Substitutions in a minibinder against a heme NO-binding domain-containing protein

The target is a heme NO-binding domain-containing protein from Cellvibrionales.

Target sequence: MYGVINKSLRDMVVEQFGESKWQEVLLRSGVPDDSFLAMQSYDDDITYSLAQACADEMAIDLSDALRAFGVHWVENTVARQYESLLRAAGADMLGFLSNLNNLHDRISSTFLNYRPPNFKVEERNENNVDIFYVSERVGLTPFVEGLLHGLAQRFNQSMEILEIEPQAVDAGERTLFKVRMG

Starting binder sequence: QDPFDKFLEKLKDILEKMENSEDDFEDFQDAAEDAYDDFIDEGYEEYAEEAKLVIVYMPLFHFI

This is the structural model for those sequences.
Amino acid sequence: MYGVINKSLRDMVVEQFGESKWQEVLLRSGVPDDSFLAMQSYDDDITYSLAQACADEMAIDLSDALRAFGVHWVENTVARQYESLLRAAGADMLGFLSNLNNLHDRISSTFLNYRPPNFKVEERNENNVDIFYVSERVGLTPFVEGLLHGLAQRFNQSMEILEIEPQAVDAGERTLFKVRMG
Amino acid sequence: QDPFDKFLEKLKDILEKMENSEDDFEDFQDAAEDAYDDFIDEGYEEYAEEAKLVIVYMPLFHFI
């Protein structure tokens, strides 16, 4: 993952618990150095080790830590600089995700070093929606759950995740989010 | 060359120039917005919706 992800995780811990707690997290993680360059790609295991150490230091499940981080990521990425662009890119959250899905392959072919996650939206009825999350990475479903909640907040939409179902895939991760809007 | 593909290549060039630099995430966001403004000023308004989508997409999903 890019170093900006690791830096954002550090910033979340420092903001809530202070620098001393972050140093404890870093030591527990076995990651030798936190001098991340924001725009540099790093081994995914660095991010996973940091997240697991955060969960352990706070005596919570990894899924709870990742979910909180997903919300934090949207709040720090969108809240102050991209809100008007986010609303212009889609009329609502589901429209936004559908628009991204339509561009996914074209964006992915330009950035050949990795594939970003994909979201497929299937409306079941007026308020019930299935969101299919697909990624080459494994273990980020709780983080994506936090992302979806953060996005709903930014679009001023009420969303409830009713079920989270893992699905069969040859490689990576596929997850069905059963969602009620409104 | 498709104008939207040209825009994507510009964003890729920005990322490559920032690799191994002290540039932060906000520096990337600013450069991407400048590239968007230049793209619109070049007369590619018909791609504005798609270009905006990519600028928002990259911060949320591309880096994970």

All structures, and all effects of substitutions on binding, are computed rather than measured.

(1) L8N/L53Y is expected to reduce affinity relative to the starting design, which serves as the reference until a mutant improves on it. In binder helix 3, L53 lies among target A89, F96, N99, L100 and L103. Tyrosine hydrogen-bonds to target N99 but gives up A89 and both leucines, while N8 in helix 1 loses contact with target R106. Poorer nonpolar packing is a plausible cause, although the two substitutions cannot be separated.

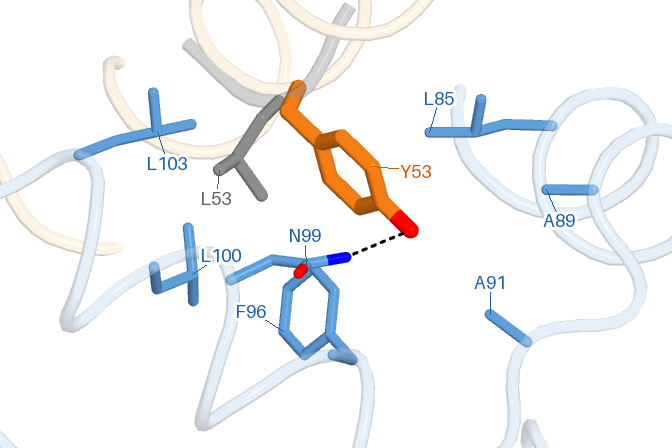
L53Y with target A89, F96, N99, L100 and L103, showing the old side chain in gray, the new one in orange and target residues in blue. The close-ups each come from a single predicted structure, whose polar contacts are dashed; the discussion ignores those that don't recur across predictions.

(2) D5E/E26M/L53T is expected to leave affinity about the same, so the reference stands. Threonine keeps the contacts with target L100 and L103 that tyrosine loses, and hydrogen-bonds to the backbone of target A89. Binder E5 preserves the salt bridge to target R106. In helix 2, M26 gives up the hydrogen bond to target Q81, suggesting that this bond is dispensable.

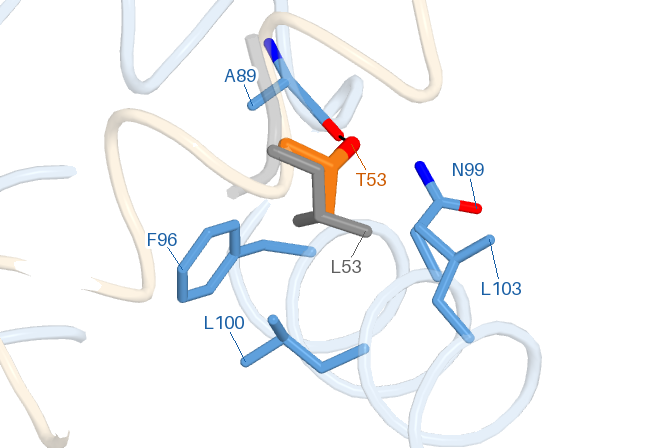
L53T with target A89, F96, N99, L100 and L103.

(3) No appreciable change in affinity is expected from E33A/V56M, and it is not adopted. In helix 2, A33 no longer reaches target Y82. In helix 3, the longer M56 picks up that ring while retaining target L85, L86 and F96. The changes may offset each other, or each may matter little.

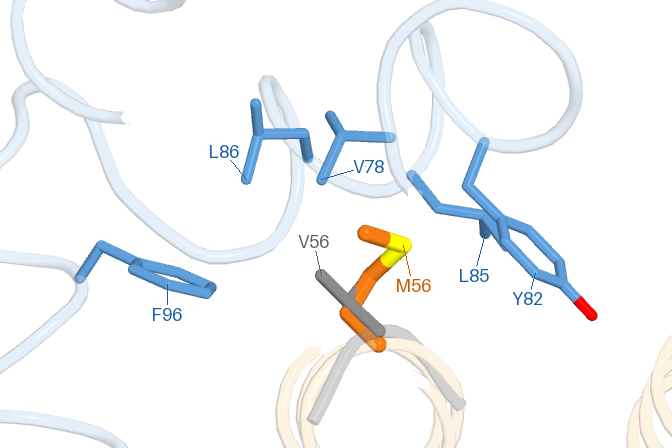
V56M with target V78, Y82, L85, L86 and F96.

(4) F4D/E26T/H62D is expected to reduce affinity. In the binder's C-terminal loop, D62 gains a salt bridge to target R137 but leaves target F111. In helix 1, D4 loses the phenylalanine's packing against target L103 and R106, and in helix 2, T26 loses target Q81. The binder shifts, breaking the salt bridges from its D2 and D5 to target R106. The new charge pair apparently cannot compensate for these losses.

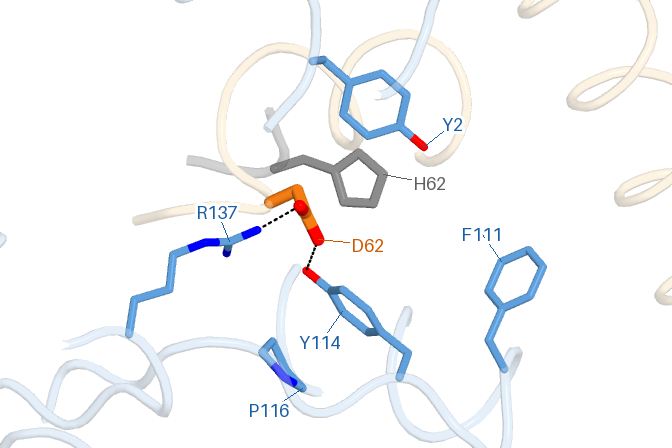
H62D with target Y2, F111, Y114, P116 and R137.

(5) For L53Y/F61A/F63V, the expectation is reduced affinity. Binder F61, at the end of helix 3, occupies a nonpolar site formed by target L100, P117, F119 and L147, none of which alanine reaches. Binder V63 loses the backbone hydrogen bond to target Y2, and binder Y53 again lacks target L100 and L103. Removing two aromatic rings probably leaves the site underfilled, but any of the three substitutions could contribute.

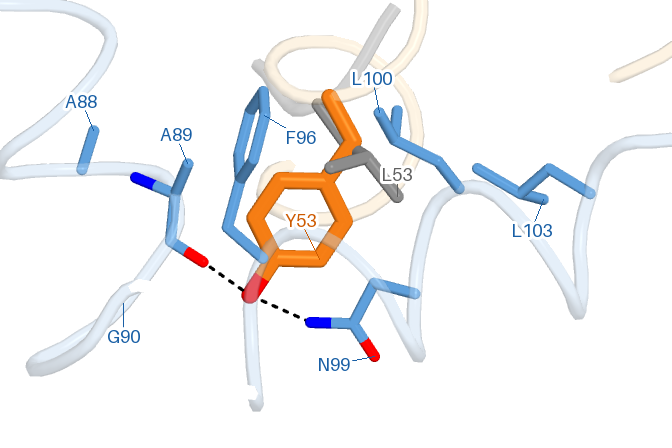
L53Y with target A89, F96, N99, L100 and L103.

(6) N20L/E26Q is expected to reduce affinity sharply. N20, in the loop between binder helices 1 and 2, makes a backbone hydrogen bond to target Q40, which leucine replaces with packing against target M39 and Q40. Binder Q26 loses target Q81. Since mutant 2 tolerates losing the hydrogen bond at position 26, the loop substitution is the likelier cause.

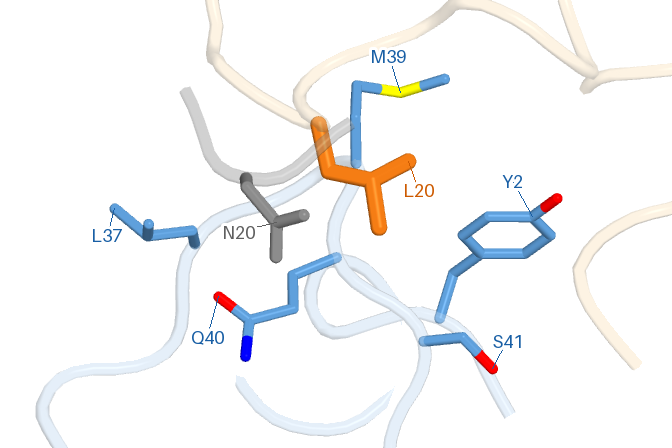
N20L with target Y2, L37, M39, Q40 and S41.

(7) D5M/E33L/L53F is expected to preserve affinity, and the starting design remains the reference. Binder F53 keeps all of leucine's partners, so an aromatic ring can fit here, and any difficulty with tyrosine may lie in its hydroxyl. Binder L33 still touches target Y82. Binder M5 rests against target R106 without a salt bridge, a loss perhaps offset by binder E50 pairing with that arginine.

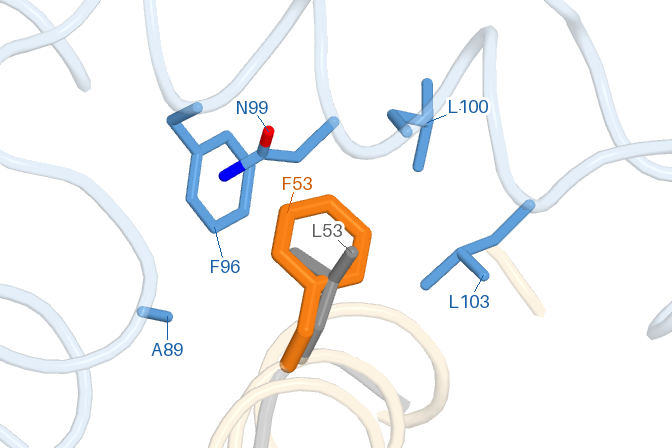
L53F with target A89, F96, N99, L100 and L103.

(8) E49Q/E50D/K52A, all in helix 3, is expected to enhance affinity and becomes the reference. Binder Q49 and A52 both gain contact with target A89, and A52 retains target L85 and A88. Binder D50 stays against target L103, while binder Y36 now meets target L85. Removing two charges beside this nonpolar patch may allow a closer fit, although no single substitution can be credited.

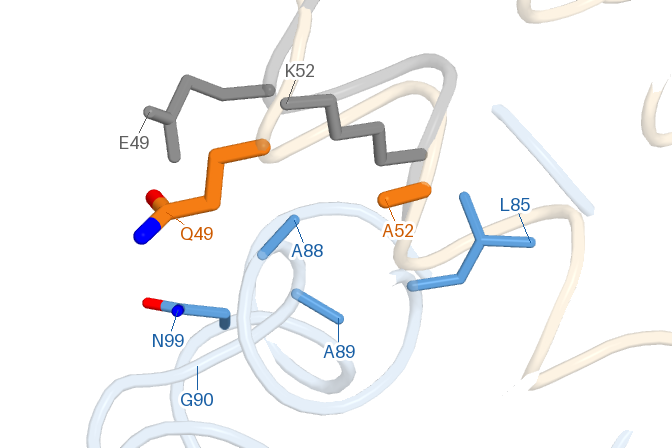
K52A and E49Q with target L85, A88, A89, G90 and N99.

(9) Against the new reference, D24Y is expected to reduce affinity. D24, in the loop before binder helix 2, only grazes target A38, whereas tyrosine packs against target V4 and A38. However, binder E19 loses its hydrogen bond to target Y2, and binder N20 loses the backbone hydrogen bond it makes with target M39 in this reference. The ring seems to gain its contacts at the expense of the loop's anchoring.

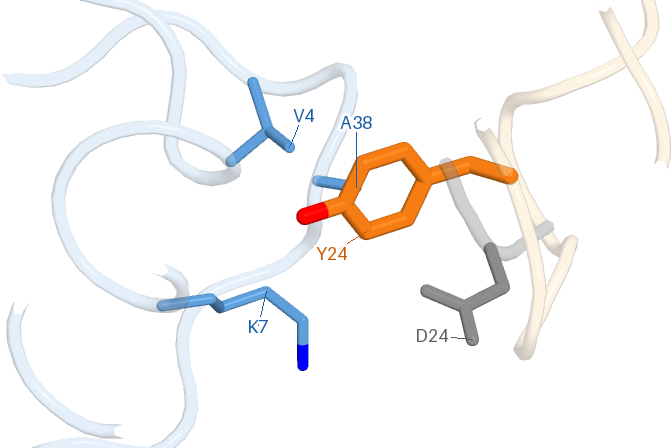
D24Y with target V4, K7 and A38.

(10) With H62F, affinity is expected to be enhanced, and the substitution is carried forward. In the reference, this C-terminal loop histidine contacts only target Y114. Phenylalanine adds target I107, F111 and P116, and binder E19 gains a hydrogen bond to target Y114. A nonpolar ring appears to suit this hydrophobic cluster, consistent with the poorer prediction for mutant 4, which places aspartate here.

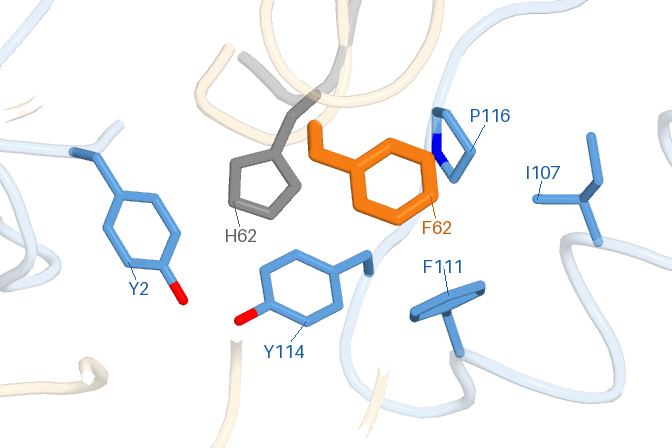
H62F with target Y2, I107, F111, Y114 and P116.

(11) N20M is expected to reduce affinity greatly. Methionine makes no lasting contact, the backbone hydrogen bond with target M39 disappears, and the binder shifts. Its L15 leaves target F111, and its F25 leaves target W73. Because the lost bond involves the main chain, the effect is probably indirect: asparagine may support a loop conformation that neither methionine nor leucine favors.

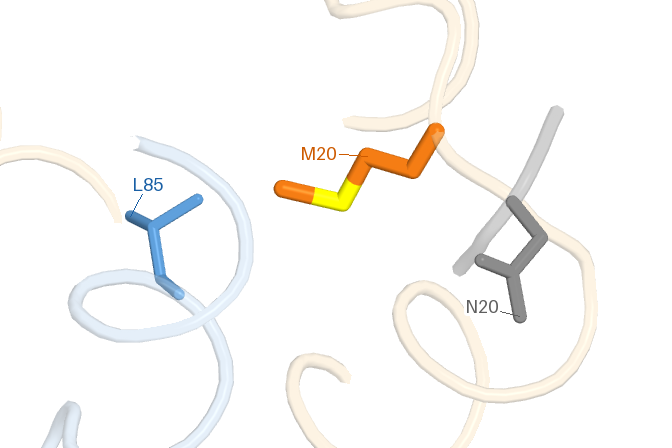
N20M with target L85, the old binder being superimposed on the new pose.

(12) P59F/F63P is expected to enhance affinity, making this mutant the reference. In helix 3, F59 contacts target Y82 as proline does, and binder D30 gains a hydrogen bond to that tyrosine. Binder P63 keeps the backbone hydrogen bond to target Y2 and exchanges target M39 for W73. These modest contact changes do not clearly explain the gain. Removing a proline may stabilize the helix, and adding one may stiffen the loop.

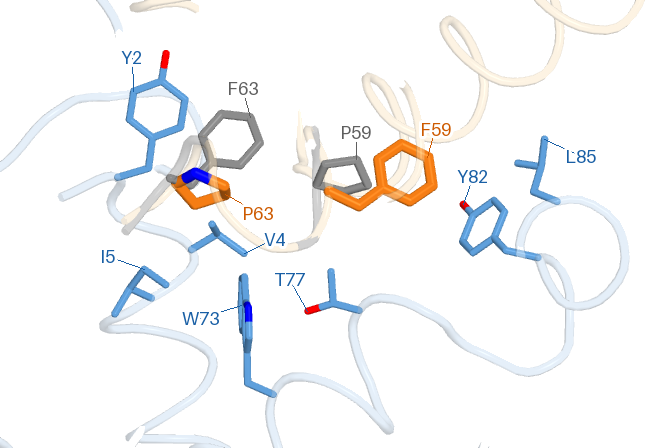
F63P and P59F with target Y2, V4, I5, W73 and Y82.

(13) A large reduction in affinity is expected for F4Q/F59T/L60Y. In helix 3, Y60 exchanges target T77 for L151 and brings a bulky ring with a hydroxyl alongside the nonpolar target V74 and V78. Binder T59 still touches target Y82, but threonine is a poor helix former. Binder Q4 loses target L103, and binder L15 and E19 both lose target Y114. Polar groups at hydrophobic sites may explain the result, though their individual shares are unknown.

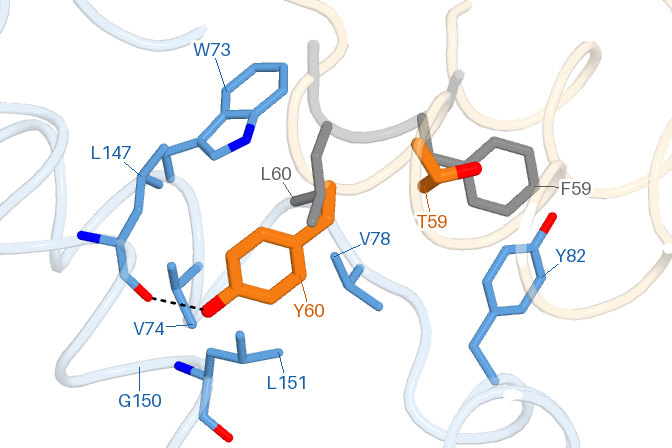
L60Y and F59T with target W73, V74, V78, Y82 and L151.

(14) Q49E/P63F restores two starting residues and is expected to leave affinity essentially unchanged, so the reference is kept. Binder E49 loses the hydrogen bond to target N99 and only brushes target A89. Binder F63 maintains the backbone hydrogen bond to target Y2. Unless the reversions cancel, the gains in mutants 8 and 12 probably owe more to E50D/K52A and P59F.

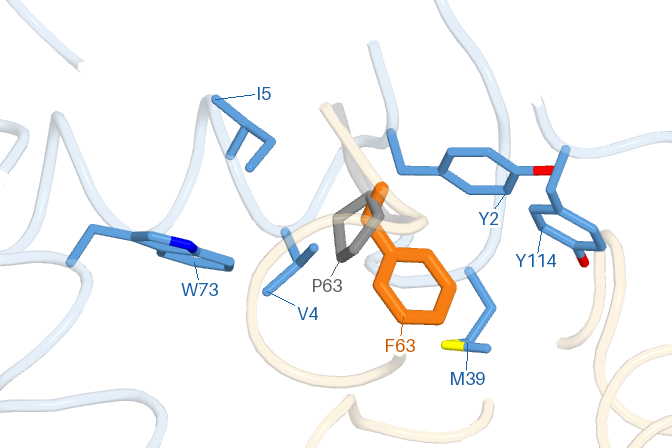
P63F with target Y2, V4, I5, M39 and W73.

(15) Q29L, in helix 2, is expected to reduce affinity. Both side chains lie against target Y82, but only the glutamine amide can hydrogen-bond to the backbone of target T77. Losing this bond is the likely cost, which packing by leucine does not appear to repay.

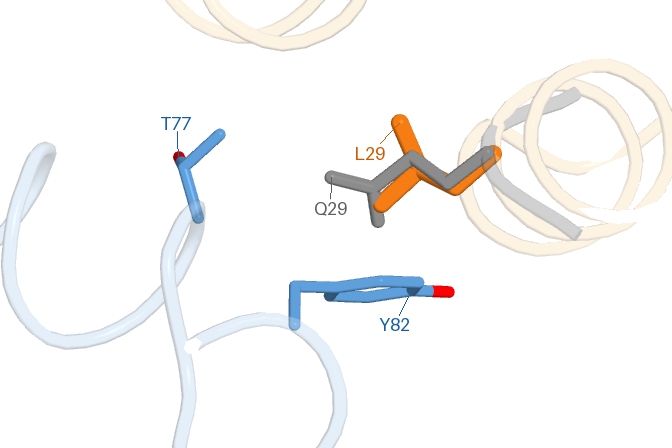
Q29L with target T77 and Y82.

(16) Affinity is expected to hold steady with D24E, which is not adopted. Like aspartate, glutamate only skims target A38 and M39, and it adds a glancing contact with target K7. Unlike tyrosine, it leaves the binder loop's hydrogen bonds intact, which may be why it is tolerated.

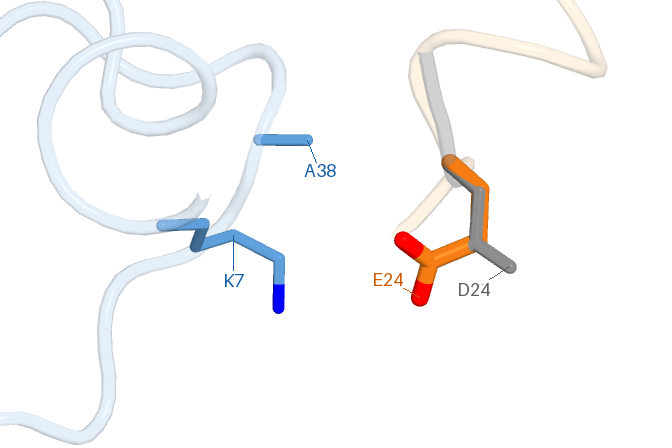
D24E with target K7 and A38.

The best design is mutant 12, which carries E49Q/E50D/K52A/P59F/H62F/F63P. Together these substitutions are expected to enhance affinity greatly over the starting design, and the interface is predicted with confidence.

Final binder sequence: QDPFDKFLEKLKDILEKMENSEDDFEDFQDAAEDAYDDFIDEGYEEYAQDAALVIVYMFLFFPI

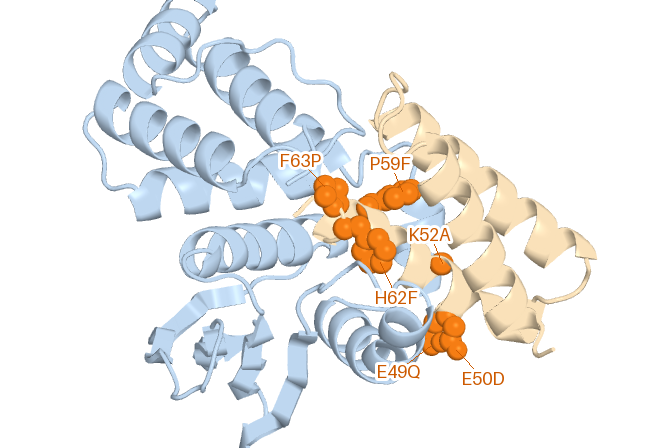
The final complex, with the target in pale blue, the binder in pale orange and side chains that differ from the start as orange spheres.

The predictions favor a largely hydrophobic interface carried by binder helix 3 and the C-terminal loop. Aromatic rings suit binder Y57, against target L100, I107 and P116, and binder F61, against target P117, F119 and L147. The clearest single gain is binder F62, against target I107, F111, Y114 and P116. Binder F59 and L60 cover target Y82 and V74/V78, respectively, while the small binder A52 fits beside target L85, A88 and A89. Within combined mutants, binder position 53 accepts leucine, phenylalanine or threonine, which all reach target L100 and L103. Position 63 accepts proline or phenylalanine, which both keep the backbone bond to target Y2.

Around this core, the predictions favor specific polar residues on the binder: N20 for the backbone bond to target M39, Q29 for the bond to target T77, and acidic side chains near target R106. They disfavor leucine or methionine at binder position 20, tyrosine at 24 and leucine at 29. With less certainty, because the substitutions occur only in combination, they also disfavor polar replacements for binder F4, tyrosine at 53 or 60, aspartate at 62, and trimming positions 61 and 63 to alanine and valine.